Substitutions in a minibinder against a Physalacriaceae protein

The starting design was a helical minibinder of 63 residues, modelled against a helix near the C-terminal end of the target sequence. The target was a fungal-type protein kinase domain-containing protein from Physalacriaceae, or possibly one domain of it. All structures and outcomes here are computed predictions, plausible but untested by experiment.

Target sequence: MGQYWQLVNIDKRERLGHMGKLGEAFWCDFTDVMALLAGSWAGCRIMCIGDSAEGCPPNVLTSEEITEINRSTFYRFTCRYKEIRSTGWVDLRRKVLRNLTKHVYIRRDVVVKALKRDRNGQPGDIGNIMLTNVCWSTDSDCTMMLDLTQGGWAGDRFDVVPLSLVEDDEEDWEDVTEDQVKLTRFALQEM

Starting design: MFEKFKEVFLDEADDEIRAAIAEAEAILDAKGITNADDRYKLTFLYLYARFTKSGRPFLSLFR

Co-folded model of the target and the binder:
Amino acid sequence: MGQYWQLVNIDKRERLGHMGKLGEAFWCDFTDVMALLAGSWAGCRIMCIGDSAEGCPPNVLTSEEITEINRSTFYRFTCRYKEIRSTGWVDLRRKVLRNLTKHVYIRRDVVVKALKRDRNGQPGDIGNIMLTNVCWSTDSDCTMMLDLTQGGWAGDRFDVVPLSLVEDDEEDWEDVTEDQVKLTRFALQEM
Amino acid sequence: MFEKFKEVFLDEADDEIRAAIAEAEAILDAKGITNADDRYKLTFLYLYARFTKSGRPFLSLFR
């Protein structure tokens, strides 16, 4: 049995409904998340946090936030966040997922061409990329996707915007799509 | 192992993938890492570090 996971917005103190175990969440359609990142979640700190994680994630929370959760785990604290469900739709054609903290982006059009259907027949998309990078847990006993639960983007700031905002600005924005596709292909083999 | 990593690194030449696997195995042997799952995941991480810009910072783990 793996950990149960939640996707949270640390700035707004909002969470999506229970994602289940990471393998189940990995194959979900993340269209709701992309719509949030094109709207009310744009620019916010995003993390997928496991229920066995201890303490607080390093270098993500303010000192005030750390004080608020001092006697609990961050997972338990985020369970008190407002549960929301996106009611919006976003057209993902010619869109990118940006990591605003690291100044990199992922082209959705490249991802959907590069990721093939899994053995359950579900196509890969930018949600799989995001999930592989935003999971945080300190539980060393979780064996499922362990390399992915150490994601280096956990707590970074994200949005979803038109490709045109990054297309002609290579000095400020790095396209990491192909690198992230390779990481996700490896993760898909492990599931 | 080669076949699975070729599916990940489709754009790399076969001999480059095989060489990187051998390099990783030598490093892991020298570090005394024997667990098969650990070796498999660390070999992937080494290839990722060698073949991608995003992976490049992980090279320091293998020095």
């Amino acid at each position: 049995m793996g950990q149960y996971w939640q996707l949270v917005n640390i700035d707004k103190r909002e969470r999506l409904g229970h994602m289940g175990k990471l393998g189940e969440a990995f194959w979900c359609d993340f269209t709701d998340v992309m719509a949030l990142l094109a709207g009310s979640w744009a620019g916010c700190r995003i993390m997928c946090i496991g229920d066995s994680a201890e303490g607080c994630p390093p270098n993500v929370l303010t000192s005030e936030e750390i004080t608020e959760i001092n006697r609990s785990t961050f997972y338990r604290f985020t369970c008190r966040y407002k549960e929301i469900r996106s009611t919006g739709w976003v057209d993902l054609r010619r869109k990118v997922l940006r990591n605003l903290t690291k100044h990199v982006y992922i082209r959705r059009d490249v991802v959907v061409k590069a990721l093939k259907r899994d053995r359950n027949g579900q196509p890969g998309d930018i949600g799989n990329i995001m999930l592989t990078n935003v999971c945080w847990s300190t539980d060393s006993d979780c064996t499922m996707m362990l390399d992915l639960t150490q994601g280096g983007w956990a707590g970074d700031r994200f949005d979803v915007v038109p490709l045109s905002l990054v297309e002609d600005d290579e000095e400020d924005w790095e396209d990491v799509t192909e690198d992230q596709v390779k990481l996700t292909r490896f993760a898909l083999q492990e599931m | 192992m080669f076949e699975k990593f070729k599916e990940v690194f489709l754009d790399e030449a076969d001999d480059e993938i095989r060489a990187a696997i051998a390099e990783a195995e030598a490093i892991l042997d020298a570090k005394g890492i024997t667990n098969a799952d650990d070796r498999y995941k660390l070999t992937f991480l080494y290839l990722y570090a060698r073949f991608t810009k995003s992976g490049r910072p992980f090279l320091s783990l293998f020095r």

The binder's first helix laid F5 against target F186 and V8 against target K182, R185 and F186. Binder E7 and the backbone of K4 hydrogen bonded to target Q189, and the V8 backbone to R185. In the following loop, F9 rested on target K182 and D11 formed a salt bridge with it. The binder's third helix set Y40 against target F186 and E190, F44 against L183 and F186, and Y48 against L183. Binder Y48, T52, K53 and S54 gathered around target D179.

The call for the first design, L10→Q + L45→Y, was that predicted binding went up. Binder loop position 10 only grazed target R185 with either side chain. In the third helix, L45 had made no lasting contact, whereas the longer tyrosine just reached target L146. The binder's K53 backbone lost its hydrogen bond to D179. These small changes did not show which substitution mattered, and both were carried forward in the best design so far.

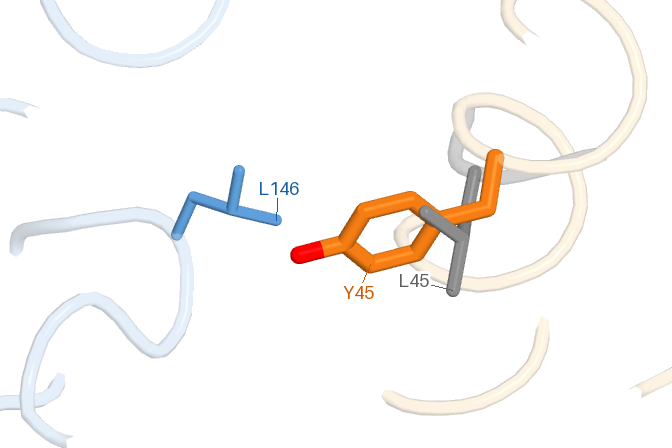
Binder L45→Y beside target L146, with the old side chain gray, the new one orange and the target's residues blue. The close-ups each come from a single predicted structure, whose polar contacts are dashed; a bond that most other predictions lack is treated as absent in the text.

Taken as a pair, L47→A + S54→Q appeared to strongly disfavor predicted binding. Binder L47, in the third helix, had no regular contact with the target. S54, in the fourth, had sat against target D179 and hydrogen bonded to it through both backbone and side chain. The variant could not be placed reliably on the target, and either substitution might have been responsible.

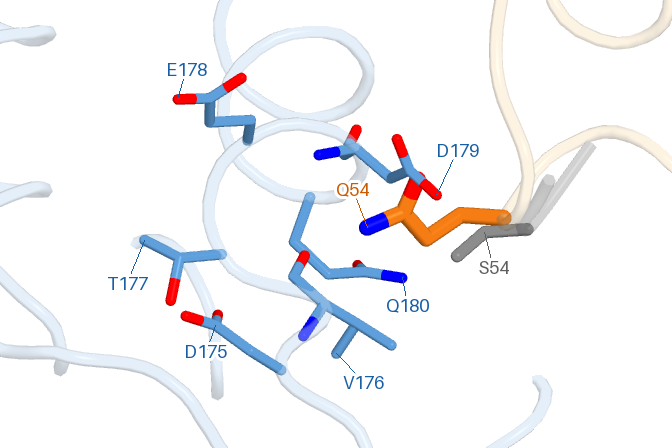
Binder S54→Q overlaid on the earlier pose, with target residues D175 through Q180.

With K4→S + Q10→Y + Y48→M swapped in, the design ended up a much weaker predicted binder, with no dependable placement. Binder Y48 had covered target D179 and L183 while hydrogen bonding to the D179 backbone. Methionine lacks both the ring and the hydroxyl, which offered one explanation, although the changes near target Q189 and R185 could also have contributed.

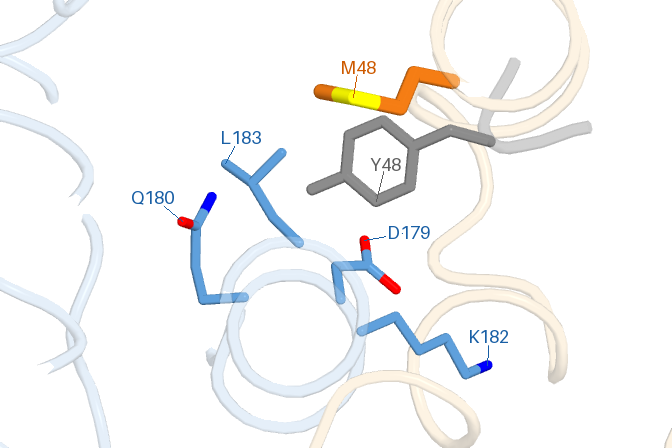
Binder Y48→M overlaid on the earlier pose, near target D179, Q180, K182 and L183.

I'd call L42→Q + Y48→W a heavy loser for predicted binding. The model settled on no clear arrangement of the complex. Tryptophan kept binder position 48 aromatic, but its larger ring may not have fitted between target D179 and L183. L42, in the same helix, had not engaged the target, so a polar residue there might instead have disturbed the binder's fold.

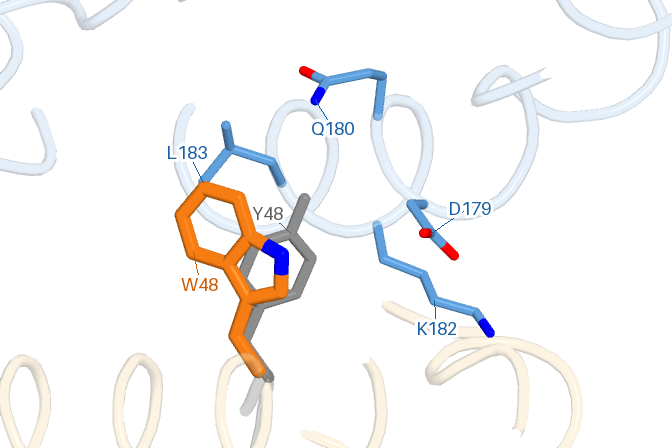
Binder Y48→W superimposed on the earlier pose, with target D179, Q180, K182 and L183.

For D11→M, the call was that predicted binding fell sharply. Methionine removed the negative charge that had paired this binder loop with target K182, and the variant's position became uncertain. Losing the salt bridge was a plausible cause, though aspartate may also have helped shape the loop.

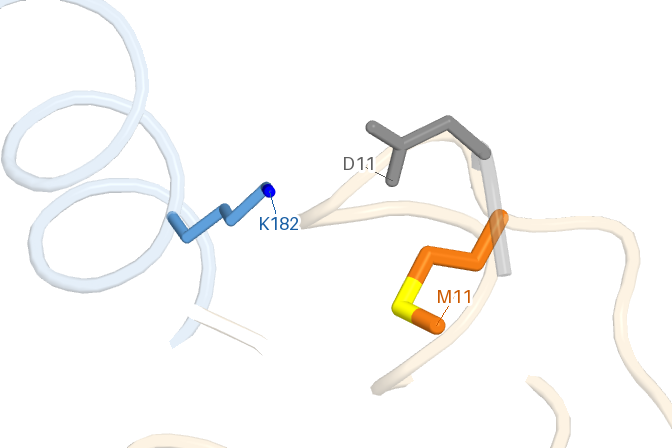
Binder D11→M overlaid on the earlier pose, beside target K182.

Taken together, I33→V + S54→Q appeared to disfavor binding in the model. Binder loop position 33 stayed out of the interface. Q54 lay against target V176 and D179 and kept the backbone hydrogen bond to D179, but lost the one made by the serine hydroxyl. Binder Y45 gained contact with target L148 and the K53 backbone regained its bond to D179, apparently without making up the difference.

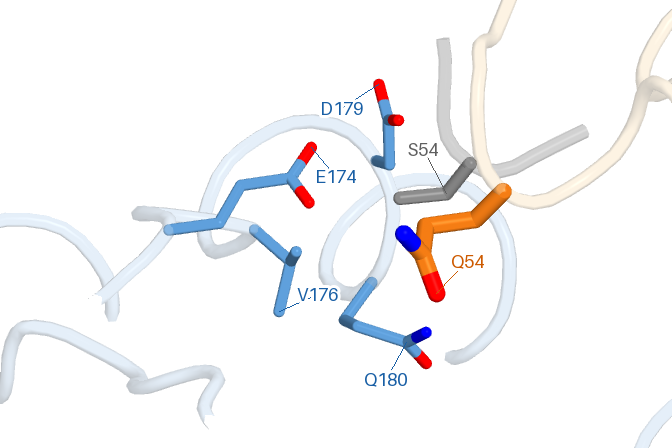
Binder S54→Q among target E174, V176, D179 and Q180.

Swapping in A49→G + S54→Q left a far weaker predicted binder than the best design so far, with no trustworthy pose. Binder A49 had no sustained target contact, but glycine tends to loosen a helix, and here it sat directly after Y48. That may have compounded the loss of the serine's bond to target D179.

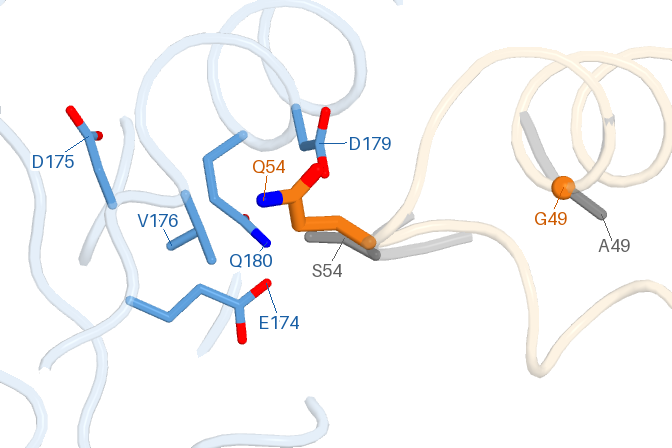
Binder A49→G + S54→Q overlaid on the earlier pose, with target E174, D175, V176, D179 and Q180.

I'd call K4→E + Y40→F a loser by a wide margin for modelled binding. Binder E4 kept the backbone bond to target Q189, while F40 stayed on F186 but no longer met E190. The binder shifted, losing the hydrogen bonds from its E7 to Q189 and from its V8 backbone to R185. Either the charge reversal or the missing hydroxyl could have caused the movement.

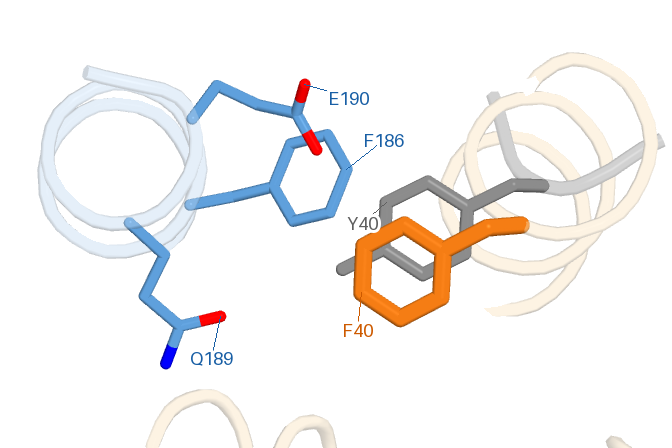
Binder Y40→F beside target F186, Q189 and E190.

The call for S54→Q alone was that predicted binding dropped steeply. Glutamine again reached target V176 and gave up the side-chain bond to D179. Binder Y45 picked up target L148, but the K4 backbone let go of Q189, and V8 lost both its packing and its backbone bond with R185. In this background, the longer side chain seemed to be accommodated at the first helix's expense.

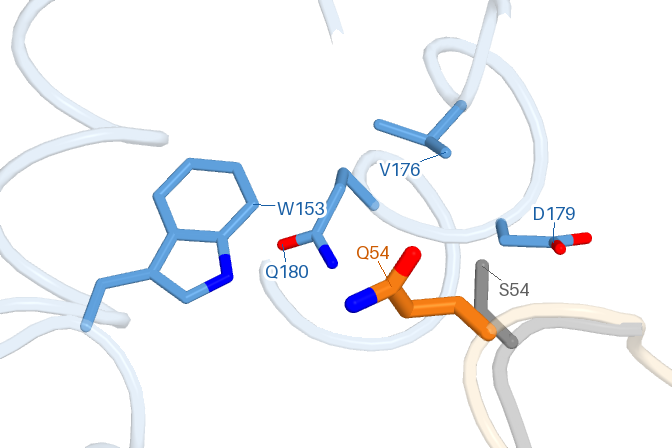
Binder S54→Q with target W153, V176, D179 and Q180.

Taken on its own, L47→A appeared to disfavor predicted binding. Neither side chain made a persistent target contact, yet binder F5 came off target F186. The leucine may have supported the binder's internal packing and so helped hold the first helix in place.

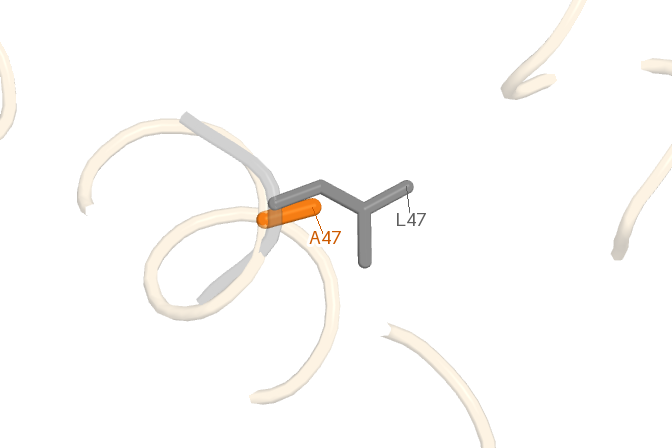
Binder L47→A, with no target residue near enough to draw.

With A36→P swapped in, the design was predicted to bind about as well as the best design so far. This position lay off the interface, early in the binder's third helix, where proline is often tolerated. Binder Y45 gained a hydrogen bond to the backbone of target L146 without a clear benefit, and the substitution was not kept.

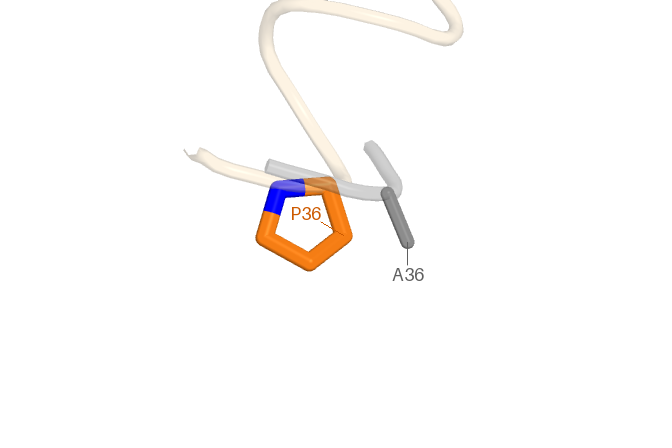
Binder A36→P, with no target residue within drawing range.

I'd call Y48→L a severe loser for predicted binding. The variant had no reliable placement. Leucine is hydrophobic but shorter than tyrosine, and its side chain cannot hydrogen bond to the backbone of target D179. This single substitution, consistent with the methionine and tryptophan designs, suggested that the site needed tyrosine's particular shape and hydroxyl.

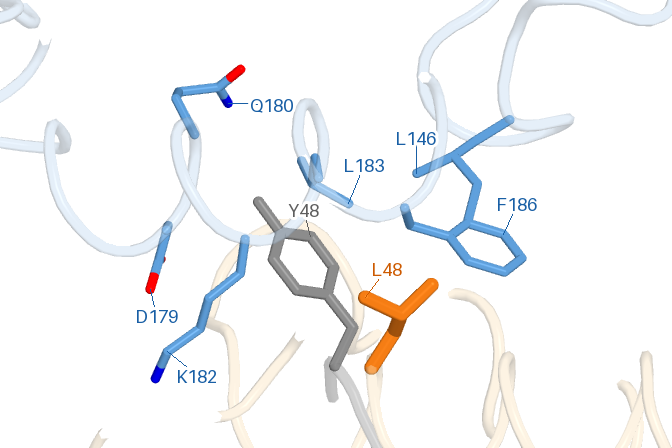
Binder Y48→L among target L146, D179, Q180, K182, L183 and F186.

For Q10→D, the call was that computed binding went far down. Binder Q10 had only brushed target R185, and an acid might have seemed a natural partner for that arginine, but the model could not dock the variant with confidence. So faint a contact did not explain the result. Crowding of negative charge beside binder D11 and E12 was one possibility.

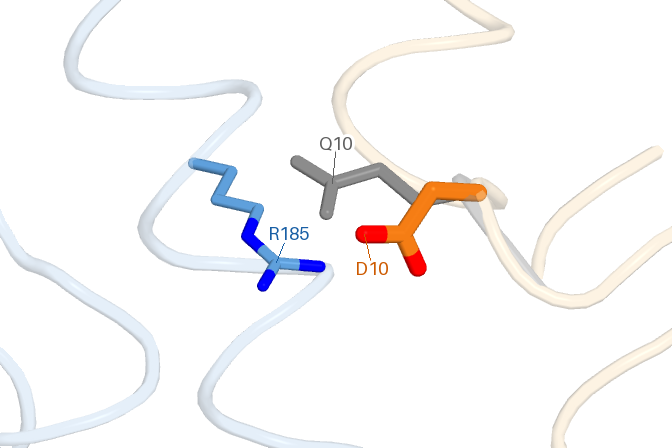
Binder Q10→D superimposed on the earlier pose, beside target R185.

By itself, P57→E appeared to favor predicted binding. Neither residue at this position in the binder's fourth helix held a target contact, so the interface offered no explanation. Replacing proline restores a backbone NH and may have let the short helix form more comfortably. E57 joined Q10 and Y45 in the best design so far.

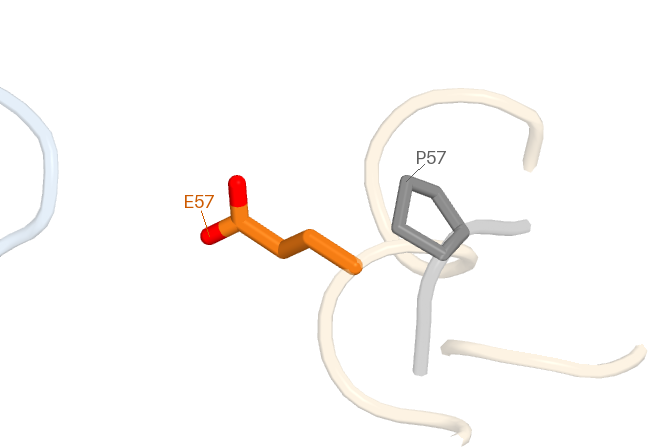
Binder P57→E, with no target residue close enough to show.

Swapping in V8→F produced a much weaker binder in the model. Valine had nestled among target K182, R185 and F186. Phenylalanine lay instead against R185, F186 and Q189, and its backbone bond moved from R185 to K182. The binder shifted, its K4 and E7 lost their bonds to Q189, and its F5 left F186. The ring was probably too bulky for the first helix to stay seated.

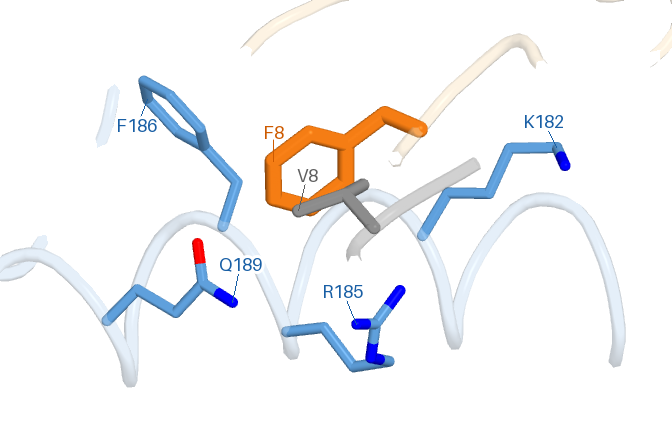
Binder V8→F among target K182, R185, F186 and Q189.

I'd call the reversion Y45→L a loser for predicted binding. In the best design so far, binder Y45 rested on target L146 and hydrogen bonded to its backbone, whereas leucine merely skimmed M145. This isolated a benefit of the tyrosine, likely its ability to reach the target loop and offer it a hydroxyl. Y45 stayed.

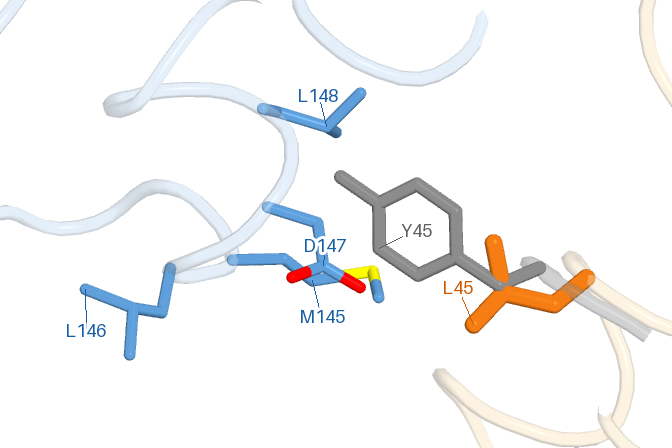
Binder Y45→L beside target M145, L146, D147 and L148.

The call for A20→V + A49→G + S54→Q was that predicted binding rose, and all three were kept. Binder positions 20, in the second helix, and 49 remained outside the interface. Q54 lay against target V176 and D179 and kept the backbone bond to D179, while a hydrogen bond to Q180 replaced the serine's side-chain bond to D179. The earlier A49→G + S54→Q design had lacked both V20 and E57, so either or both may have adjusted the fold to give glutamine this partner. No single substitution could be credited.

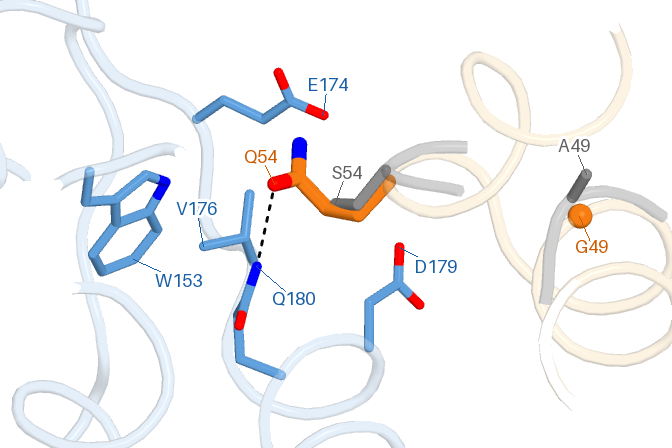
Binder A49→G + S54→Q with target W153, E174, V176, D179 and Q180.

That design was the best overall, with a confidently modelled interface and predicted binding far better than at the start. It carried L10→Q + A20→V + L45→Y + A49→G + S54→Q + P57→E.

Final design: MFEKFKEVFQDEADDEIRAVIAEAEAILDAKGITNADDRYKLTFYYLYGRFTKQGREFLSLFR

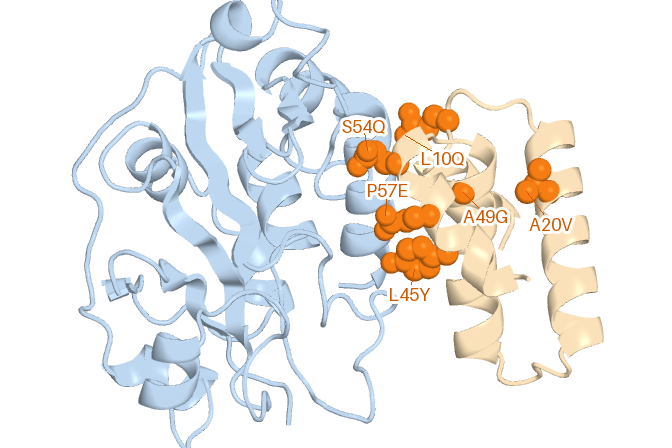
The whole final complex, with the target pale blue, the binder pale orange and side chains that differ from the start as orange spheres.

The predictions favored a binder that covered target L183 and F186 with aromatic side chains, supplied by F5, Y40, F44 and Y48, and kept a compact valine at position 8. Tyrosine suited binder positions 45 and 48, where it could both pack and hydrogen bond to the target backbone, in the final design at M145 and D179 respectively. Polar contacts lined the edges: binder E7 and the K4 backbone bonded to target Q189, while binder K41 and K53 formed salt bridges with target D147 and E174, although those two lysines were never varied.

Binder position 54 did best when its side chain had a hydrogen bond partner, serine with target D179 or glutamine with Q180, and glutamine was favored only alongside V20, G49 and E57. Aspartate was preferred to methionine at binder position 11, even though its salt bridge was absent from the final interface. Away from the target, the predictions favored leucine over alanine at 47 and glutamate over proline at 57. They argued against a bulky ring at 8, aspartate at 10, leucine in place of the tyrosine at 45 or 48, and the combination K4→E + Y40→F.